A serine on a target loop, within reach of several binder side chains, is the most distinctive residue of this site on the Rieske (2Fe-2S) protein of Diaphorobacter. The binder is a 91-residue miniprotein. All structures and binding outcomes here are computed, not measured.

Target: MSDASTCPLSSLPSSSPSSPSSCLRAGRAADLAPGGRKLVFREGAEAILVMNIDGRFYALDNSCPHAGASIASGSCEGHSLSCPAHGLTFDVRSGQCTASPNLRIRTHDAQVTDGELIIRPNEP

Starting binder: QSSSRWPVSEFKMSQKEFNKYFEKVARKYPDAVFWPHKKYGGSLWTIYVKKNGKAFAKEFEKVSGIKPLKQKEINEEEYKEEYEKWKKENQ

This is the structural model for those sequences.
């Protein structure tokens, strides 16, 4: 059984030029079953909403780019997540707003390593 | 809290208030997982949390306030059963 205290991310982010924190542990993947959501908090940046949709994990900023409202409690149909404040709908795979080409939620990489869900924040 | 009843005026929940509660629970319980219930138009959520090596399932309704409607202690096998029930009811 692998040592769960060790982050299995790419080695040596020692001189990370623009992303000083390279990974976030989001708990056991089995605990976030399809249809479930969770929040991952980080210092100095937006919380990350993690969703399991049909067995695949998606991670995106928990902030609607229109007015900054939390999107974690929004309705989701397939991959379309609707912001509860103003009803704008975003594709969780790309972060793209369906109604406005200029609006996008930043998405992040989510992967499972040794049963643990690991989030890698993306740079702008 | 000596009374488990919330006054109606204190149960006026805006979307902003529910979002704050959602984040408050997630900060208190970092491994919490949330499921919306489609049958209730997205107003009902189950929150699954672990405490002291035990798991709890809590149901919350957006419009009813912050107090959970139901809470029960469950083990891993019961959790899987509750999830499968949720999955059937939300298909």
């Amino acid at each position: 059984m692998s040592d769960a205290s060790t982050c299995p991310l790419s080695s040596l982010p020692s001189s990370s030029p623009s992303s000083p924190s390279s990974c976030l542990r989001a708990g056991r993947a089995a605990d976030l079953a399809p249809g479930g959501r969770k929040l991952v908090f980080r210092e100095g940046a937006e919380a990350i909403l993690v969703m399991n949709i049909d067995g695949r994990f998606y991670a995106l900023d928990n902030s609607c780019p229109h007015a900054g409202a939390s999107i974690a409690s929004g309705s989701c149909e397939g991959h379309s997540l609707s912001c509860p404040a103003h009803g704008l709908t975003f594709d969780v795979r790309s972060g793209q707003c369906t109604a406005s080409p200029n609006l996008r939620i930043r998405t992040h990489d989510a992967q499972v390593t040794d049963g643990e869900l690991i989030i890698r924040p993306n740079e702008p | 809290q000596s009374s488990s009843r919330w006054p109606v005026s204190e149960f006026k929940m805006s979307q902003k208030e529910f979002n704050k509660y959602f984040e408050k629970v997630a900060r208190k319980y970092p491994d919490a997982v949330f499921w919306p219930h489609k049958k209730y138009g997205g107003s009902l959520w189950t929150i699954y949390v672990k405490k002291n090596g035990k798991a709890f399932a809590k149901e919350f309704e957006k419009v009813s306030g912050i107090k959970p409607l139901k809470q029960k202690e469950i083990n891993e096998e019961e959790y899987k059963e509750e999830y499968e029930k949720w999955k059937k009811e939300n298909q």

The binder's first helix lies against that serine, target S73, and reaches target L39 and F41. Its second strand pairs with target R37, and its third helix covers target A33 to G35. Each design mutates the baseline, the best binder so far, and is compared with it.

Design 1 is N19->D/V33->T. In the first helix, N19 touches target S70 and hydrogen-bonds to S73; in the second strand, V33 rests on target L32 and G36. The predicted affinity class is improved, and both mutations enter the baseline. D19 keeps the same partners, while T33 retains only target L32. A carboxylate may accept the serine's hydrogen bond more strongly, but neither mutation is tested alone.

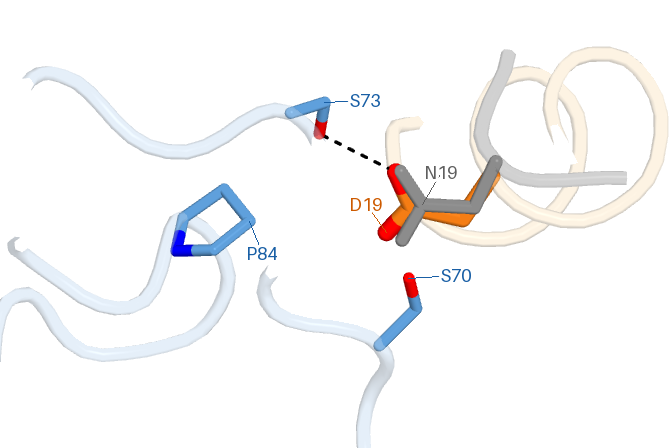
N19->D beside target S70, S73 and P84, with the old side chain gray, the new one orange and target residues blue. In every panel, a dashed line is a polar contact in that particular model; only those that persist from model to model count as bonds in the text.

Design 2 is A32->P/F34->V. Loop residue A32 grazes target R37 and K38, and F34 pairs its backbone with target R37. In a word, the prediction is worse, by a wide margin. The complex cannot be placed reliably. Proline may distort the approach to the paired strand, though valine could also contribute.

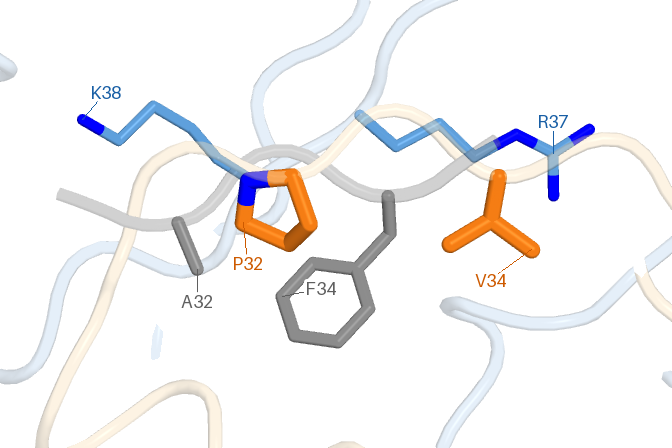
F34->V and A32->P near target R37 and K38.

Design 3 is F18->W/K38->S. First-helix F18 leans on target S73, and the binder's loop residue K38 forms a salt bridge with target E77. Binding drops, per the model. W18 only brushes the serine, and S38 has no lasting partner. Losing the charge pair is a plausible cause, as is a poor fit of the larger ring.

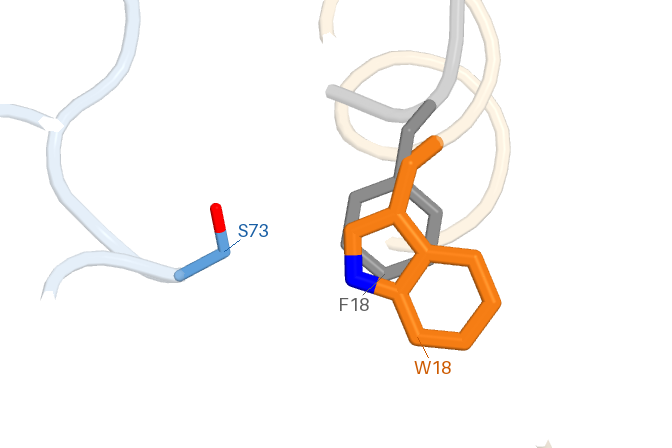
F18->W beside target S73.

Design 4 is P30->Y/W86->Y. Loop residue P30 lightly meets target K38 and L39, while third-helix W86 covers target G35. This variant is predicted to lose much of its affinity. No dependable docking emerges. The loop may need proline's rigidity, or the exposed glycine may need the broad indole over it.

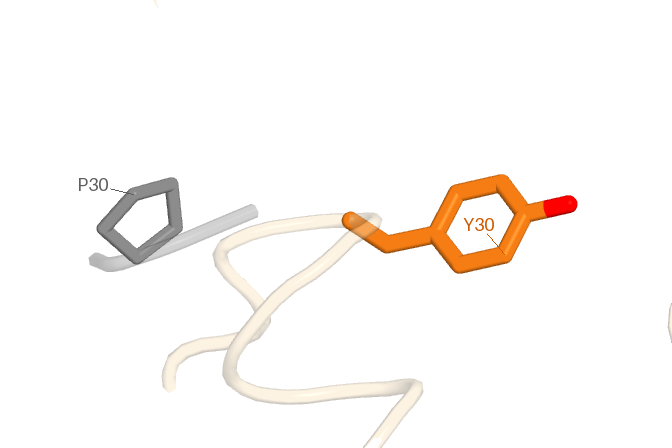
P30->Y, with the variant laid onto the earlier pose and no target residue close enough to draw.

Design 5 is A32->E alone, replacing the alanine that skirts target R37 and K38. The computed affinity class is severely compromised. The binding mode becomes uncertain, although these basic neighbors might seem to invite an acid. The position probably needs a small side chain, which would also fit the result with proline.

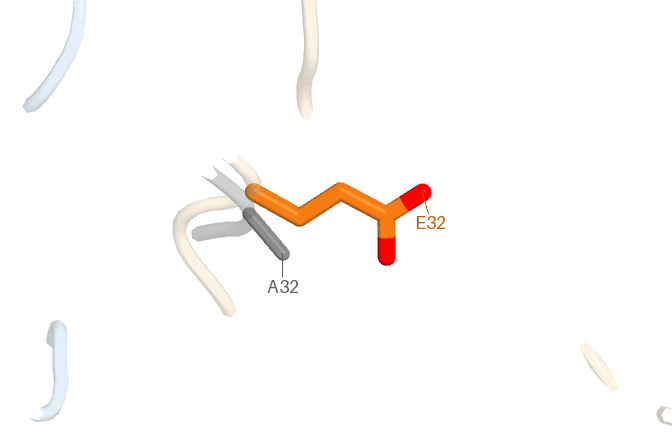
A32->E, with no target residue close enough to draw.

Design 6 is W35->R, in the second strand, where tryptophan lies across target A33, G35 and G36. The model's verdict is worse. Arginine merely skims these residues and target D31. Elsewhere, binder F22 leaves target L39 and the salt bridge to target E77 disappears. In this background, a flexible chain seems to replace the flat ring poorly.

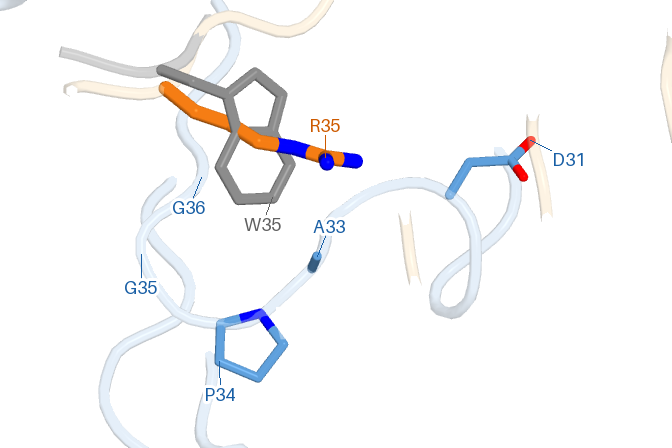
W35->R against target D31 and A33 to G36.

Design 7 is D19->Q/F22->I. D19 touches target S70 and bonds to S73, while F22, a helical turn along, sits against target L39, A72 and S73. Modelled binding holds steady, and the baseline stays. Q19 hydrogen-bonds to both serines, whereas I22 hardly reaches target L39 or S73. Added polar contact may offset reduced packing.

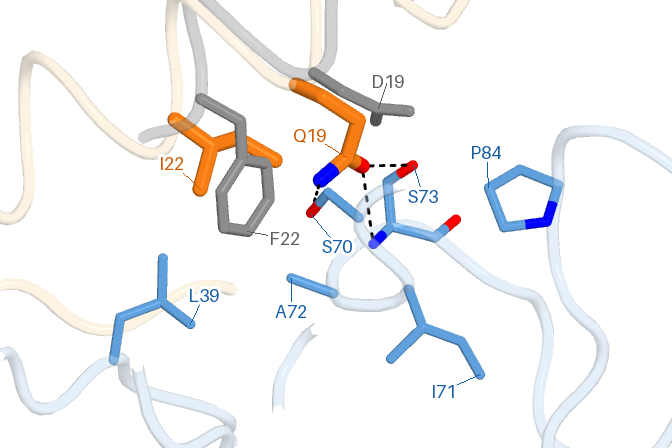
D19->Q and F22->I among target L39, S70 to S73 and P84.

Design 8 is E23->S/R27->K/K38->R. First-helix E23 and R27 both lie on target F41, and binder K38 pairs with target E77. The variant suffers a large predicted loss of affinity. Without a trustworthy pose, the cause is unclear. Both basic positions keep their charge, while serine removes most of a side chain that covered the target's ring.

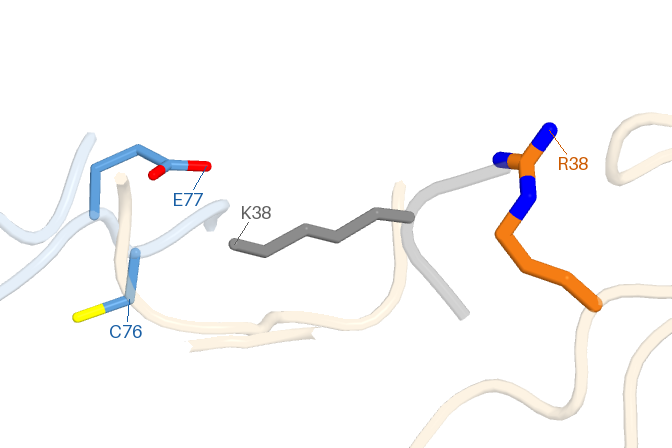
K38->R near target C76 and E77, with the variant laid onto the earlier pose.

Design 9 is P7->Y, at a first-strand position with no persistent target contact. The predicted affinity class is greatly improved, and Y7 joins the baseline. Tyrosine makes no lasting contact either. However, binder W6 now meets target D31, and binder Q15 switches to backbone-mediated hydrogen bonds with target S73, while binder F18 and F22 shed some packing. The effect appears indirect, perhaps because replacing proline lets the strand settle differently.

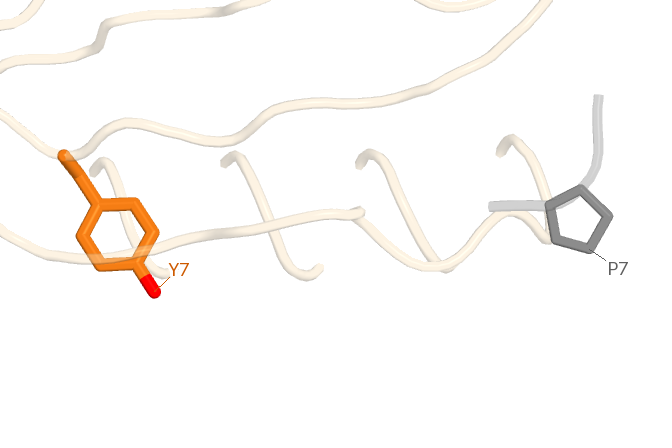
P7->Y, with the old binder laid onto the new pose and no target residue close enough to draw.

Design 10 is D19->T/R27->K/P30->L. D19 now bonds to both the side chain and backbone of target S73, R27 rests on target F41, and the backbone of P30 bonds to target K38. Summed up, the computed result is worse. K27 and L30 preserve their contacts, but T19 loses the bond to the serine's backbone, and binder T33 leaves target K38. Threonine's short reach may matter, although it is not isolated.

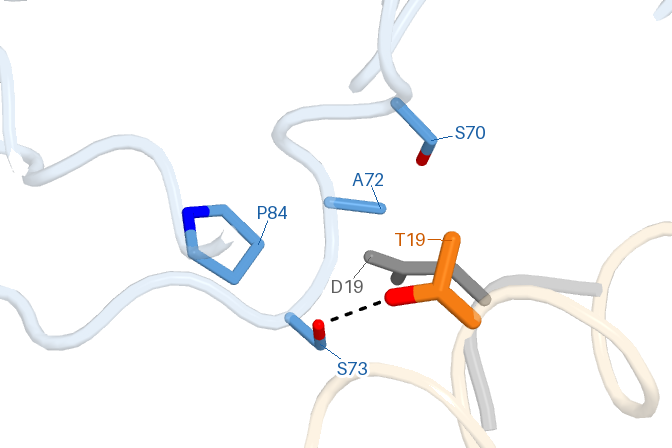
D19->T beside target S70, A72, S73 and P84.

Design 11 is Y83->W. This third-helix tyrosine packs against target A33 and P34 and hydrogen-bonds to the proline's backbone. Binding is level, per the model, so tyrosine stays. Tryptophan reproduces these contacts, suggesting that either ring with a hydrogen-bond donor serves. Elsewhere, binder E76 approaches the like-charged target D31, and binder Q15 and P30 each give up a backbone bond.

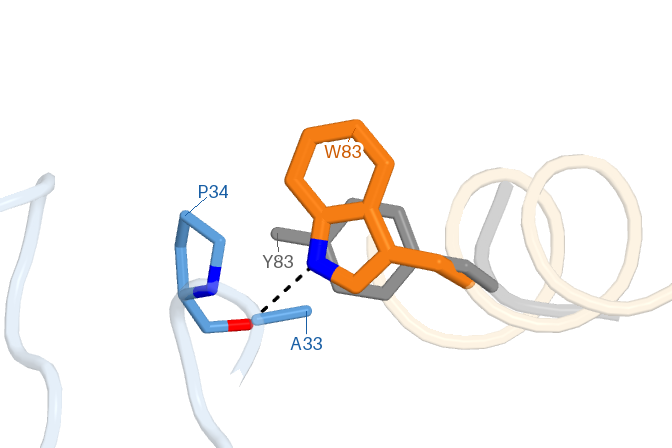
Y83->W against target A33 and P34.

Design 12 is W6->Y/W35->R/W45->F. The tryptophans, each on a different strand, touch target D31, G36 and S73, respectively. The variant gains predicted affinity and becomes the baseline. Y6 adds a hydrogen bond to target D31, R35 bonds to the backbone of target P34 and lies on G35, and F45 stays on target S73. Binder D19 and Y79 gain hydrogen bonds, while binder E23 and Y83 lose theirs. Since W35->R alone was unfavorable earlier, either its companions outweigh it or the altered background suits it.

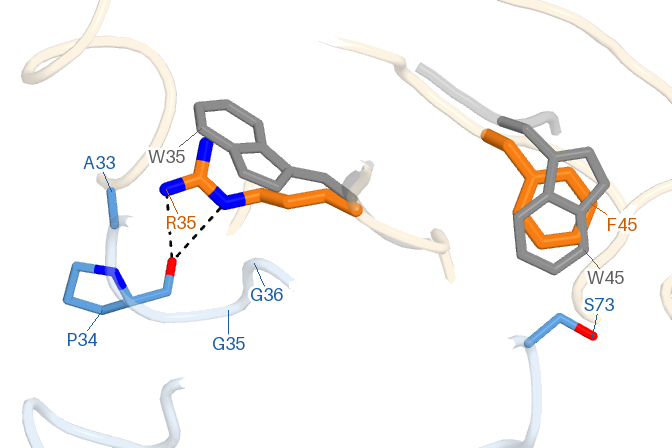
W35->R and W45->F with target A33 to G36 and S73.

Design 13 is Q15->I/R35->W. First-helix Q15 hydrogen-bonds to target S73 and touches P84, while R35 engages target P34 and G35. The modelled affinity class is compromised. I15 keeps its packing but no hydrogen bonds, and W35 spreads over target A33 to G36 without arginine's backbone bond. Broader packing apparently fails to repay the lost polar contacts.

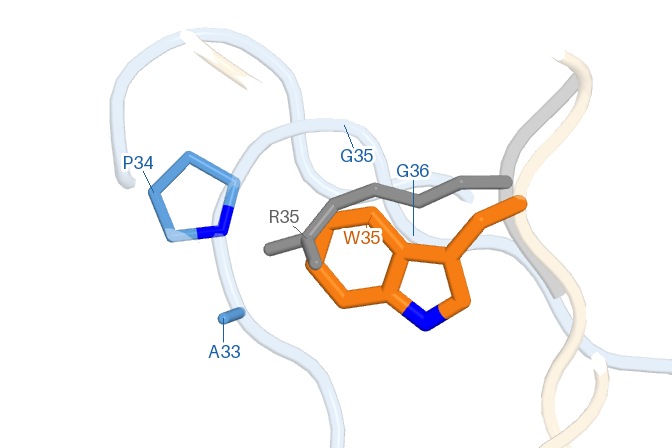
R35->W over target A33 to G36.

Design 14 is R27->F/A32->Y. R27 lies on target F41, and A32 just reaches target R37 and K38. The prediction is far worse. No credible arrangement of the complex is found. This again fits a need for a small residue at binder position 32, although F27 may share responsibility.

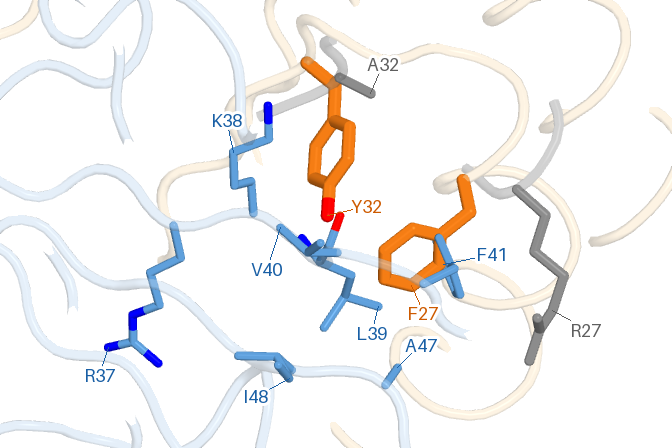
A32->Y and R27->F near target R37 to F41, A47 and I48, with the variant laid onto the earlier pose.

Design 15 is I66->K, at a loop position that makes no regular contact with the target. Computed binding barely moves, and isoleucine is retained. Lysine also finds no partner, which probably explains why the added charge is tolerated.

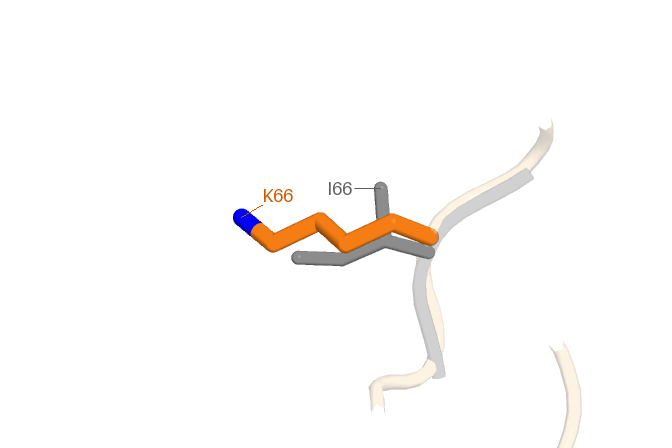
I66->K, with no target residue close enough to draw.

Design 16 is A26->F/R35->E. First-helix A26 touches target F41, and R35 bonds to the backbone of target P34 while resting on G35. The variant is predicted to lose affinity heavily. F26 still meets target F41, but E35 only grazes target G35 and G36, and the contacts of binder Q15 with target S73 rearrange. Glutamate cannot donate a hydrogen bond to a backbone carbonyl, and the bulkier F26 may shift the helix.

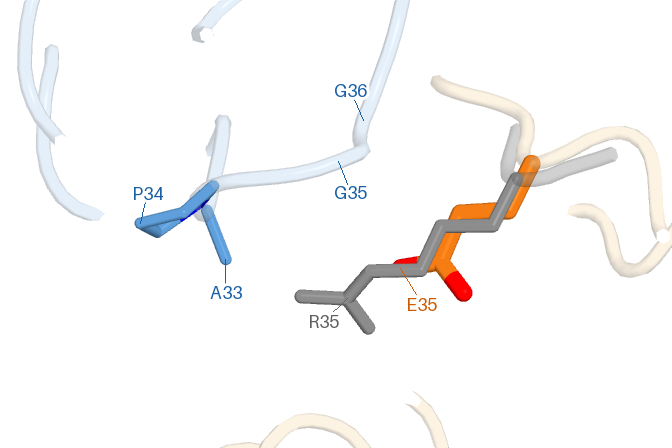
R35->E beside target A33 to G36.

The best binder overall is design 12, which carries W6->Y/P7->Y/N19->D/V33->T/W35->R/W45->F. Its predicted binding is far better than that of the starting binder, and its interface is modelled with confidence.

Final binder: QSSSRYYVSEFKMSQKEFDKYFEKVARKYPDATFRPHKKYGGSLFTIYVKKNGKAFAKEFEKVSGIKPLKQKEINEEEYKEEYEKWKKENQ

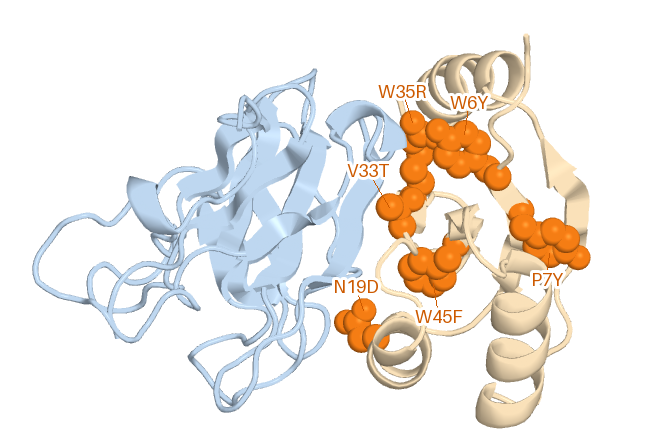
The final complex, with the target pale blue, the binder pale orange and side chains that differ from the start as orange spheres.

The predictions favor polar side chains at binder positions 15 and 19 that can hydrogen-bond around target S70 and S73, with an aromatic residue at 45 alongside. Target L39 and F41 are covered by binder F22, E23, A26 and R27, and the backbone of binder F34 pairs with target R37. Around target D31 to G35, the favored arrangement combines binder rings at 6, 79, 83 and 86 with arginine at 35, whose value appears to depend on context. Binder K38 and K50 supply positive partners for target E77 and D31.

Away from direct contact, tyrosine is strongly preferred to proline at binder position 7. The predictions argue most clearly against replacing binder A32, particularly with glutamate. More tentatively, because these changes come only in combinations, they disfavor an acid at 35, bulk at 26, a nonpolar residue at 15, and replacing P30 or K38 of the binder.